Designing a minibinder against Cas2

Target sequence: MRLLVYFDLPVSTKLERKQAQDFRKNLLSEGFIMMQFSCYSRFCRNDAESSKYFNRVKKLSNKLSGGEVRILKITNKQYENMLILVKEPKLSEIKLSKNPLVIF

Starting binder sequence: SELKQLTNEAIRHLKRMDYFAERGQMTKEEVALNRANALAYILEFKDDPDFKKALERVLEVLNELDKKHGGKSKAIKRLKKAVEEALKKN

Co-folded model of the target and the binder:
Amino acid sequence: MRLLVYFDLPVSTKLERKQAQDFRKNLLSEGFIMMQFSCYSRFCRNDAESSKYFNRVKKLSNKLSGGEVRILKITNKQYENMLILVKEPKLSEIKLSKNPLVIF
Amino acid sequence: SELKQLTNEAIRHLKRMDYFAERGQMTKEEVALNRANALAYILEFKDDPDFKKALERVLEVLNELDKKHGGKSKAIKRLKKAVEEALKKN
Repeated sequence: MRLLVYFDLPVSTKLERKQAQDFRKNLLSEGFIMMQFSCYSRFCRNDAESSKYFNRVKKLSNKLSGGEVRILKITNKQYENMLILVKEPKLSEIKLSKNPLVIF
Repeated sequence: SELKQLTNEAIRHLKRMDYFAERGQMTKEEVALNRANALAYILEFKDDPDFKKALERVLEVLNELDKKHGGKSKAIKRLKKAVEEALKKN
């Protein structure tokens, strides 16, 4: 299972910017990884773990004074099938490794 | 397999985190947490027959990143040590 967290948070005031920074940092502390700036994911072993972290994200969102947070549960297969379009803008980042995939 | 998927994702994230930091989208502490979380997912698969191969591939990428940072990143060295310790147990 994977939890996906998508958000759009206001950052016009100093308080809003701090709330947004804290929300992102708290997601990382709960074991999420950033896929892109406002999109985070977490691997969950089973439905019990996914429900636990779903509820933790709900609690974290209660600290926000505005904006929008979306949470979606998907299967690992659905996550793997995600298309990544318009990839990296710098070719030098691609050259860090000659083995882009693990072969088992 | 879930381990293969997690390993490929970890490798991608290990490489991409510098990109986010360069754009001001992540602090150094956030980069370290992202990388640690990606590794932690893999470490839950200690009983998988491909566990050792997954860790060896991750270590290759960490070695490449360590060279990119001139051997000066304590966070990358900490991750390398964690992978090396896991390899010793298997």

The target is the CRISPR-associated endoribonuclease Cas2 from Leptotrichiaceae, and the binder has 90 residues. The site centers on a target strand carrying Ile33, Met34 and Met35, the preceding loop at Gly31 and Phe32, and nearby Phe43. Around these largely nonpolar residues lie the target's Arg2, Lys25, Arg42, Arg45 and Glu80. The binder faces them with its first two helices.

All structures here are computed, and outcomes come from rating those modelled interfaces, with nothing measured. Each round is compared with the working design, the best so far. Residues belong to the binder unless marked as the target's.

Round 1 changes Tyr41 to Phe and Arg57 to Gln. Tyr41 hydrogen-bonds to the backbone of target Gly31 and rests on target Ile33, Arg42 and Phe43, while Arg57 grazes target Val102. I'd call the pair a loser for predicted binding, so the starting design stays. Gln57 gains a backbone hydrogen bond to target Ile103, but Phe41, lacking a hydroxyl, loses target Gly31 and Ile33. That loss may contribute, though neither mutation is isolated.

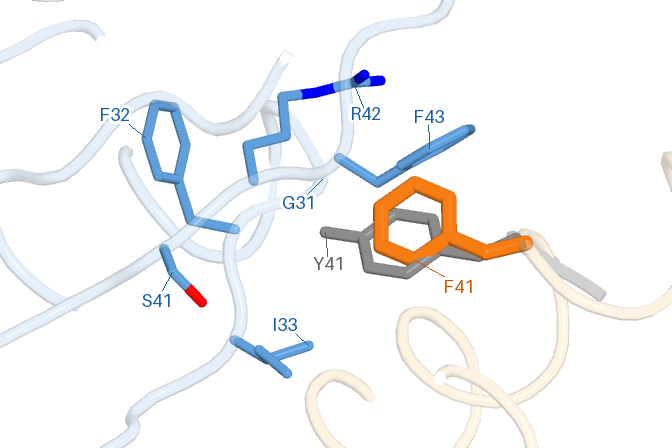
Tyr41 to Phe near target Gly31, Ile33 and Phe43, with the old side chain gray, the new one orange and target residues blue. Dashes in these pictures mark polar contacts in a single prediction; a bond that most other predictions lack is treated as absent in the text.

Round 2 changes Lys4 to Arg and His13 to Tyr. Lys4 touches target Phe104, and His13 touches target Ile33. Predicted binding is improved, and this becomes the working design. Arg4 holds no steady contact, while Tyr13 spans target Ile33 and Met35. The larger ring plausibly covers this nonpolar strand better.

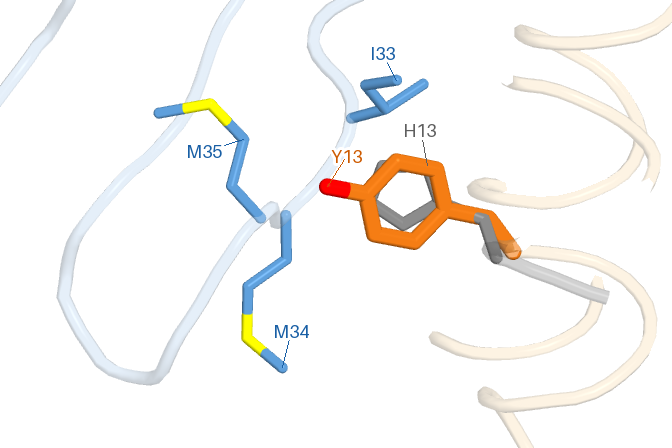
His13 to Tyr beside target Ile33, Met34 and Met35.

Round 3 changes Glu29 to Gln, Leu33 to Trp and Arg57 to Phe. Glu29 forms a salt bridge with target Lys25, Leu33 meets target Leu28, and Arg57 has no lasting partner. With these applied, modelled binding is reduced, and they are dropped. Trp33 spreads over target Lys25, Leu28 and Ser29, and Phe57 reaches target Leu101 and Phe104, but Gln29 lets go. Perhaps the added packing cannot repay the lost charge pair.

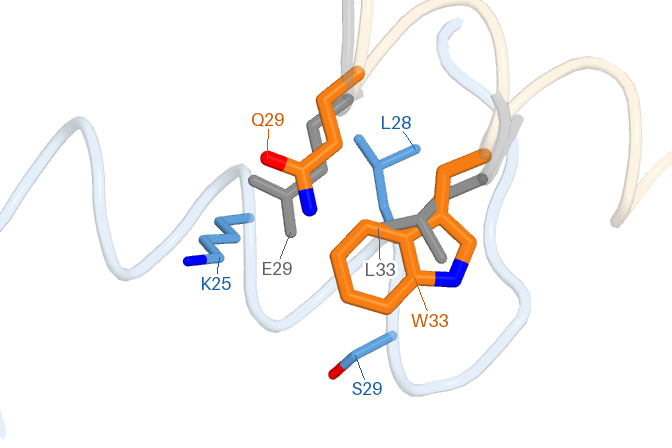
Leu33 to Trp and Glu29 to Gln near target Lys25, Leu28 and Ser29.

Round 4 changes Ile11 to Glu, Arg12 to Phe and Glu44 to Gln. Ile11 has no steady contact, Arg12 lies against target Ile84, and Glu44 forms a salt bridge with target Arg45. The predicted verdict is beneficial, and all three join the working design. Glu11 stays free, Gln44 touches target Arg45 without the bridge, and Phe12 contacts target Ile84 and Leu96. An aromatic ring probably suits those greasy partners better than a charge does.

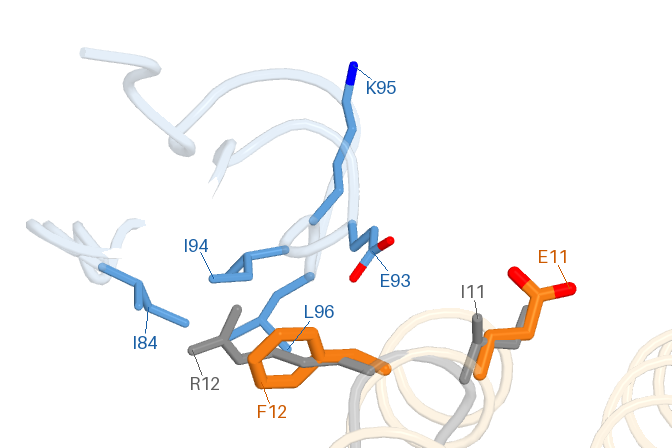
Arg12 to Phe and Ile11 to Glu near target Ile84 and Leu96.

Round 5 changes Tyr41 to Asn and Lys68 to Leu. Tyr41 has its contacts from target Gly31 to Phe43, and Lys68 has none. I'd call this about neutral for predicted binding, and the working design stands. Asn41 keeps only target Phe43, and Leu68 touches nothing. The contacts do not explain why so much can be given up here.

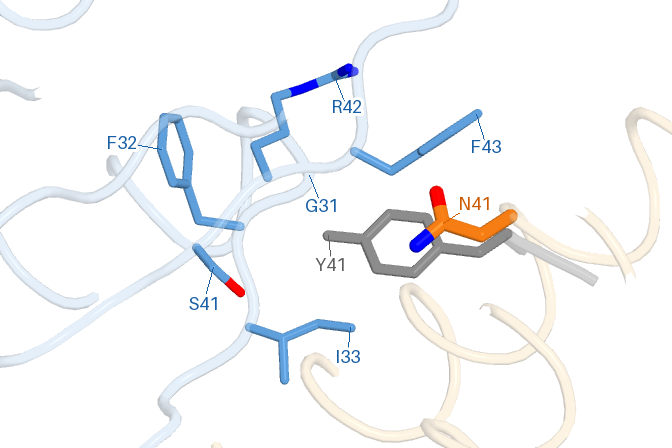
Tyr41 to Asn near target Gly31, Ile33 and Phe43.

Round 6 changes Arg4 to Tyr, Gln25 to Asp and Glu29 to Phe. Arg4 sits near the like charge of target Lys98, Gln25 leans on target Phe37, and Glu29 pairs with target Lys25. Predicted binding is severely impaired, and the variant is discarded. No reliable pose emerges, so we can only suspect the lost salt bridge or the new charge beside an aromatic ring.

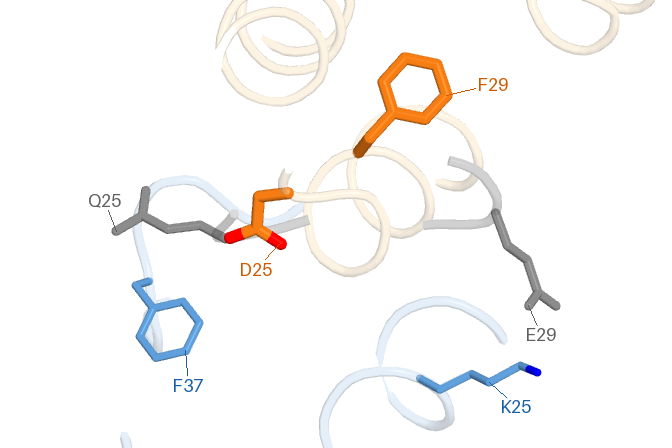
Gln25 to Asp and Glu29 to Phe, overlaid on the earlier pose, with target Lys25 and Phe37.

Round 7 changes Gln5 to Val and Tyr41 to Leu. Gln5 hydrogen-bonds to target Arg2 and the backbone of target Asn76 and touches target Glu80, while Tyr41 sits as before. With these applied, binding is presumably reduced, so neither is kept. Val5 retains only target Glu80, and Leu41 only target Phe43. Both shed hydrogen bonds, but Asn41 shed as much without apparent harm, so the cause is uncertain.

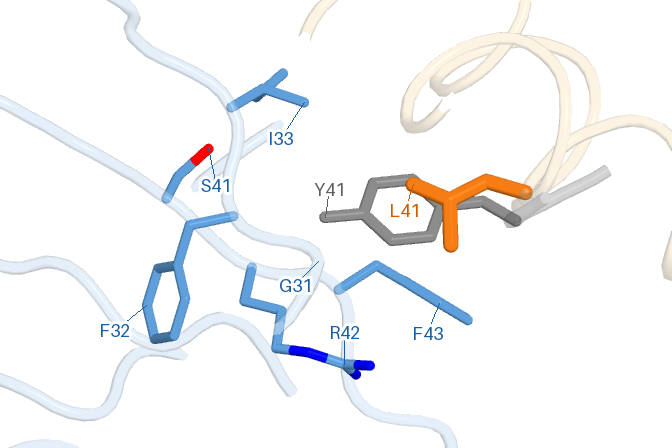
Tyr41 to Leu near target Gly31, Ile33 and Phe43.

Round 8 changes Arg4 to Phe and Asn34 to Gln. Arg4 is near target Lys98, and Asn34 touches target Ile33 and hydrogen-bonds to the backbone of target Met34. The computed verdict is strongly detrimental, and the working design stands. Phe4 finds no partner. Gln34 keeps the hydrogen bond, but Phe20 loses target Met35 and Asn37 loses target Ile33. The longer amide may disturb the close fit along the strand.

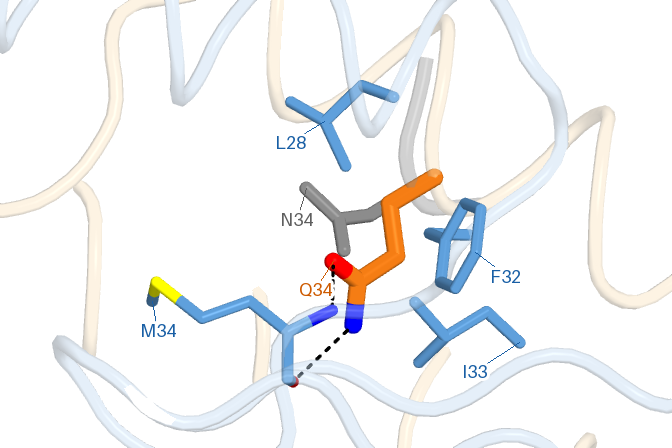
Asn34 to Gln beside target Ile33 and Met34.

Round 9 changes Arg16 to Asp and Gln25 to Tyr. Arg16 has no steady contact, and Gln25 rests on target Phe37. I'd call this a heavy loser for predicted binding, and it is set aside. The model cannot place the binder with confidence, so the charge reversal and the bulkier loop residue both remain suspects.

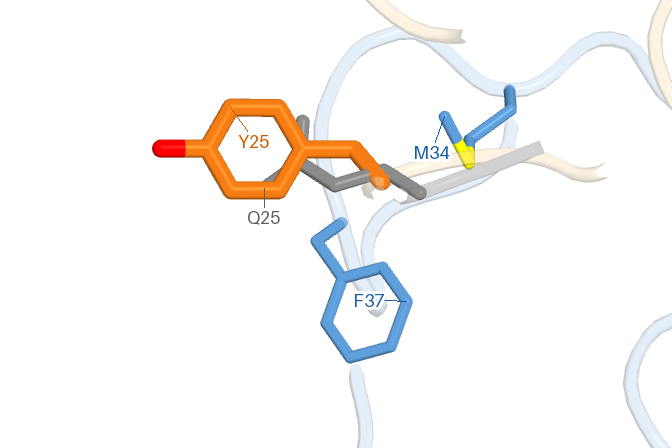
Gln25 to Tyr, overlaid on the earlier pose, with target Met34 and Phe37.

Round 10 changes Glu2 to Asp and Tyr13 to Trp. Glu2 touches target Phe43 and hydrogen-bonds to target Asn76, and Tyr13 lies on target Met35. Predicted binding is roughly preserved, and the working design is unchanged. Asp2 keeps both contacts, and Trp13 covers target Ile33 and Met35. Each replacement seems to do its predecessor's job.

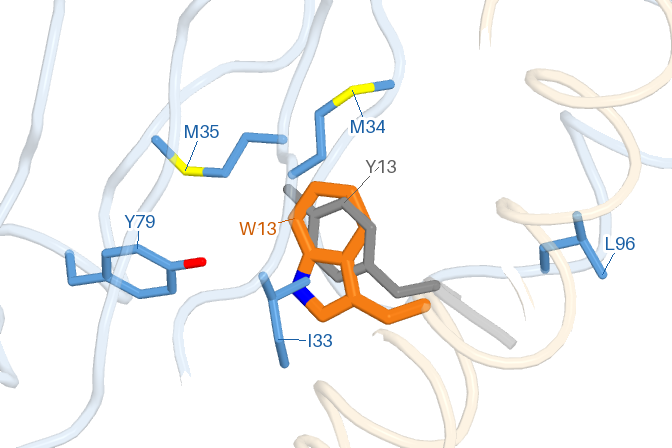
Tyr13 to Trp beside target Ile33 and Met35.

Round 11 changes Leu6 to Glu and Asn8 to Asp. Leu6 sits against target Phe43, and Asn8 brushes target Leu96 and Ser97. With these applied, modelled binding is sharply reduced, and both are dropped. Asp8 has no steady contact. Glu6 still touches target Phe43 and forms a salt bridge with target Arg2, but Glu9 loses its own bridge to that arginine. The likely cost is a charge on a nonpolar patch with no net gain in pairing.

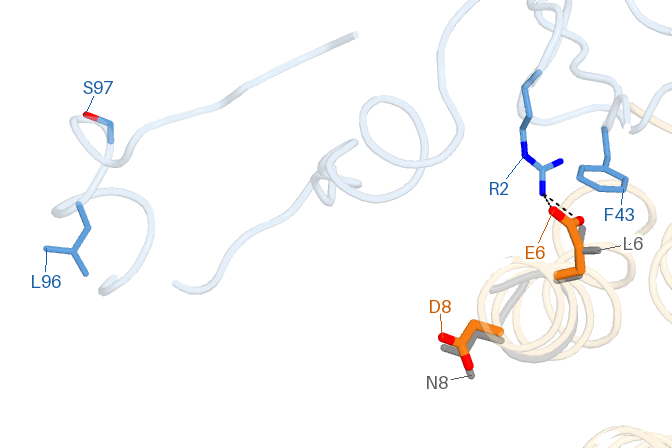
Leu6 to Glu and Asn8 to Asp with target Arg2, Phe43, Leu96 and Ser97.

Round 12 changes Gln5 to His and Met17 to Val. Gln5 contacts target Arg2, Asn76 and Glu80, while Met17 only skims target Ile33 and Met34. The predicted verdict is beneficial, giving a new working design. His5 keeps just target Glu80, and Val17 has no steady contact, so their own contacts do not explain the gain. The helices may settle better, since Glu9 now touches target Ile33, Glu29 packs against target Lys25, and Asn34 reaches target Leu28.

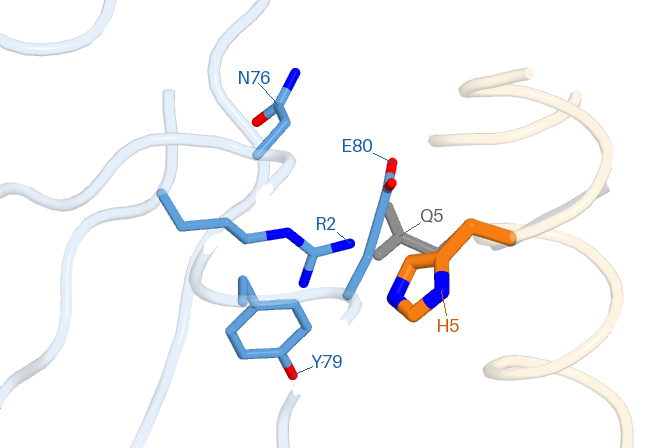
Gln5 to His near target Arg2, Asn76 and Glu80.

Round 13 changes His5 to Asn, Glu29 to Trp and Tyr41 to Asp. These positions contact target Glu80, target Lys25 and the patch around target Gly31, respectively. I'd call the trio a clear loser by a wide predicted margin, and it is not kept. There is no trustworthy pose to read. Removing the salt bridge and placing a charge near target Ile33 and Phe43 could each contribute.

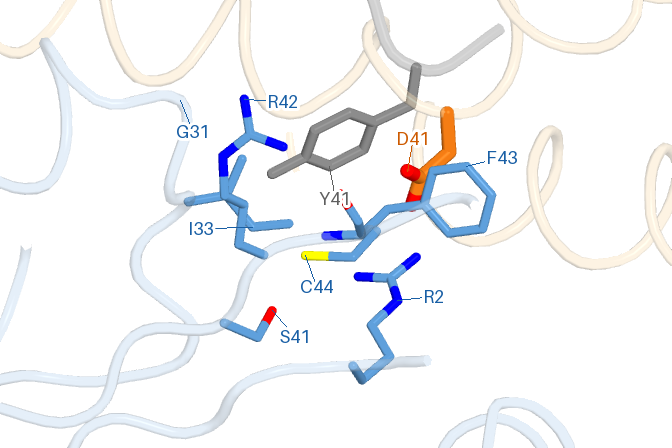
Tyr41 to Asp, overlaid on the earlier pose, with target Gly31, Ile33, Arg42 and Phe43.

Round 14 changes Glu2 to Asp and Tyr41 to Lys. Glu2 contacts target Phe43 and Asn76, and Tyr41 occupies its usual patch. Predicted binding is badly impaired, and the working design stands. Asp2 keeps its contacts. Lys41 holds the hydrogen bond to target Gly31 and touches target Phe43, but loses target Ile33 and Arg42. Since Asp2 was tolerated in round 10, suspicion falls on a positive charge among the target's arginines.

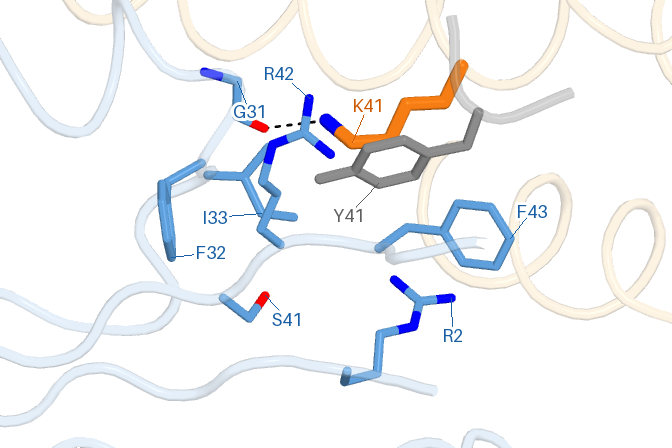
Tyr41 to Lys near target Arg2, Gly31, Arg42 and Phe43.

Round 15 changes Ser1 to Leu and Asn37 to Asp. Ser1 has no steady contact, while Asn37 touches target Gly31 and hydrogen-bonds to the backbone at target Leu28 and Phe32. With these applied, binding is presumably much reduced, and they are discarded. No dependable pose is found. Asparagine can donate hydrogen bonds to backbone carbonyls and charged aspartate cannot, which makes Asp37 the likelier cause.

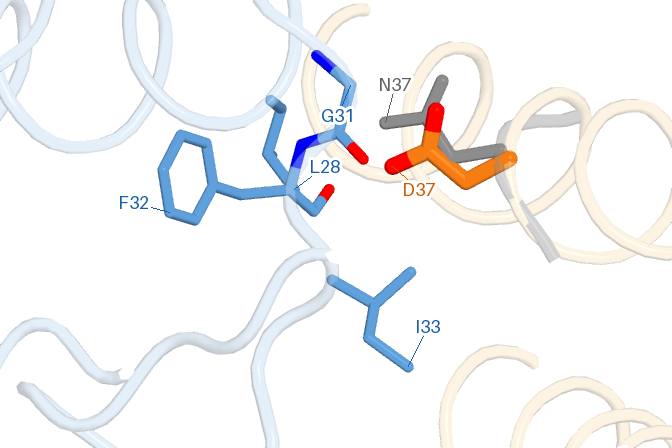
Asn37 to Asp, overlaid on the earlier pose, with target Leu28, Gly31 and Phe32.

Round 16 changes Glu9 to Ile, Glu29 to Tyr and Glu30 to Phe. Glu9 pairs with target Arg2, hydrogen-bonds to target Tyr79 and touches target Ile33. Glu29 pairs with target Lys25, and Glu30 touches target Leu28. The computed verdict is strongly detrimental, so none is kept. The binder shifts pose, with Ile9 unengaged, Tyr29 on target Phe37 and Leu91, and Phe30 on target Lys90, Leu91 and Ile94. The lost salt bridges probably helped fix its orientation.

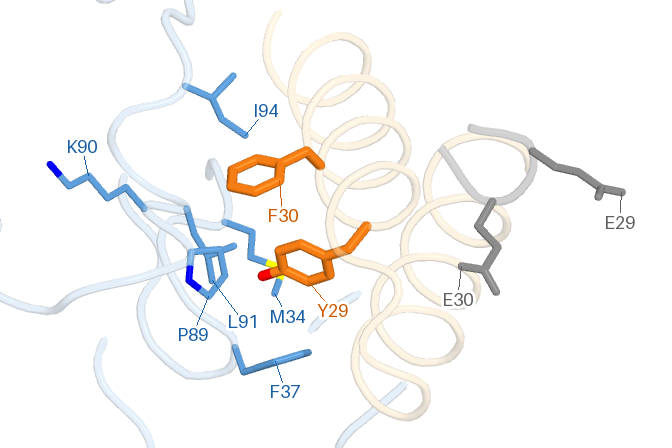
Glu30 to Phe and Glu29 to Tyr, with the old binder overlaid on the variant's pose, near target Phe37, Lys90, Leu91 and Ile94.

Round 17 changes Phe20 to Leu and Tyr41 to Arg. Phe20 covers target Met34, Met35 and Gln36, and Tyr41 sits as before. I'd call this a major loser for predicted binding, and the working design stands. Leu20 reaches only target Met34. Arg41 keeps the packing and trades target Gly31 for a backbone hydrogen bond to target Ser41, but lies close to target Arg2. Repulsion and reduced coverage may both count.

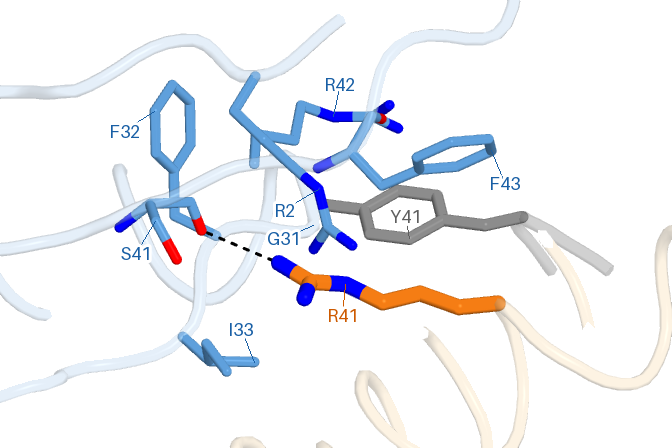
Tyr41 to Arg near target Arg2, Ser41, Arg42 and Phe43.

Round 18 changes Tyr13 to Arg and Tyr41 to Asn. Tyr13 rests on target Ile33 and Met35, and Tyr41 spans target Gly31, Ile33, Arg42 and Phe43. Predicted binding is greatly impaired, and the pair is dropped. Arg13 keeps both partners and adds a backbone hydrogen bond to target Met35, while Asn41 retains only target Phe43. Asn41 was tolerated in round 5, in a slightly different design, so a charge on the nonpolar strand is the likelier problem.

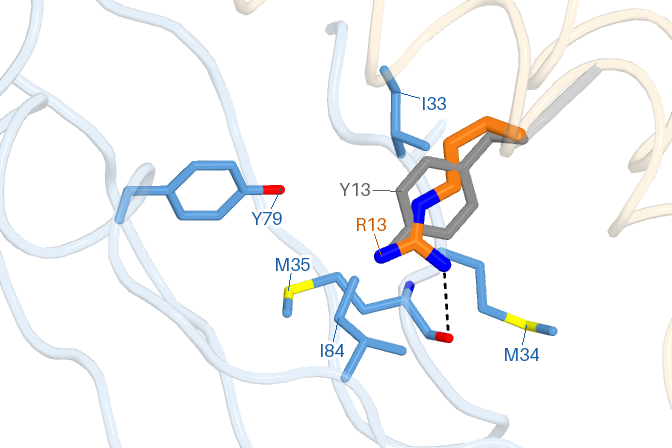
Tyr13 to Arg, with the old binder overlaid on the variant's pose, beside target Ile33 and Met35.

The best design overall comes from round 12 and carries Arg4, His5, Glu11, Phe12, Tyr13, Val17 and Gln44. Its modelled interface is confident, and its predicted binding is far better than at the start.

Final binder sequence: SELRHLTNEAEFYLKRVDYFAERGQMTKEEVALNRANALAYILQFKDDPDFKKALERVLEVLNELDKKHGGKSKAIKRLKKAVEEALKKN

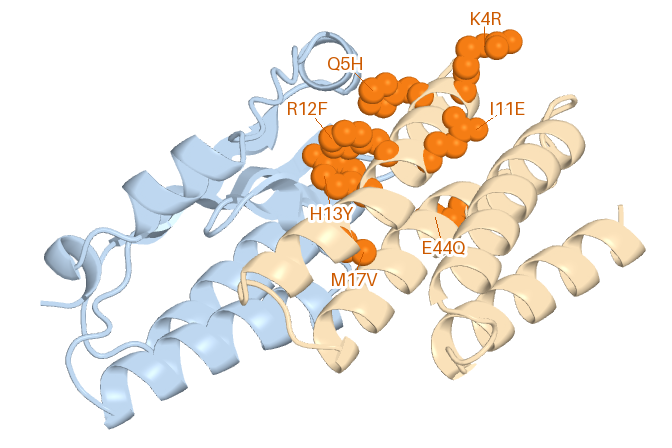
The final complex, with the target pale blue, the binder pale orange and side chains that differ from the start as orange spheres.

The predictions favor nonpolar cover for this target's nonpolar center: Leu6 on target Phe43, Phe12 on target Ile84, Tyr or Trp at position 13 over target Ile33 and Met35, and Phe20 over target Met34 to Gln36. They favor the short amides Asn34 and Asn37 for bonding to the target's backbone, and acidic Glu9 and Glu29 opposite target Arg2 and Lys25. Tyrosine is the safest choice at position 41, although asparagine was tolerated once.

They disfavor charges at positions 6, 13, 37 and 41, a longer side chain at 34, replacing Gln25, and trading Glu9 or Glu29 for bulk. Because the mutations came in groups, these preferences are inferences, and extra contacts alone do not guarantee better predicted binding.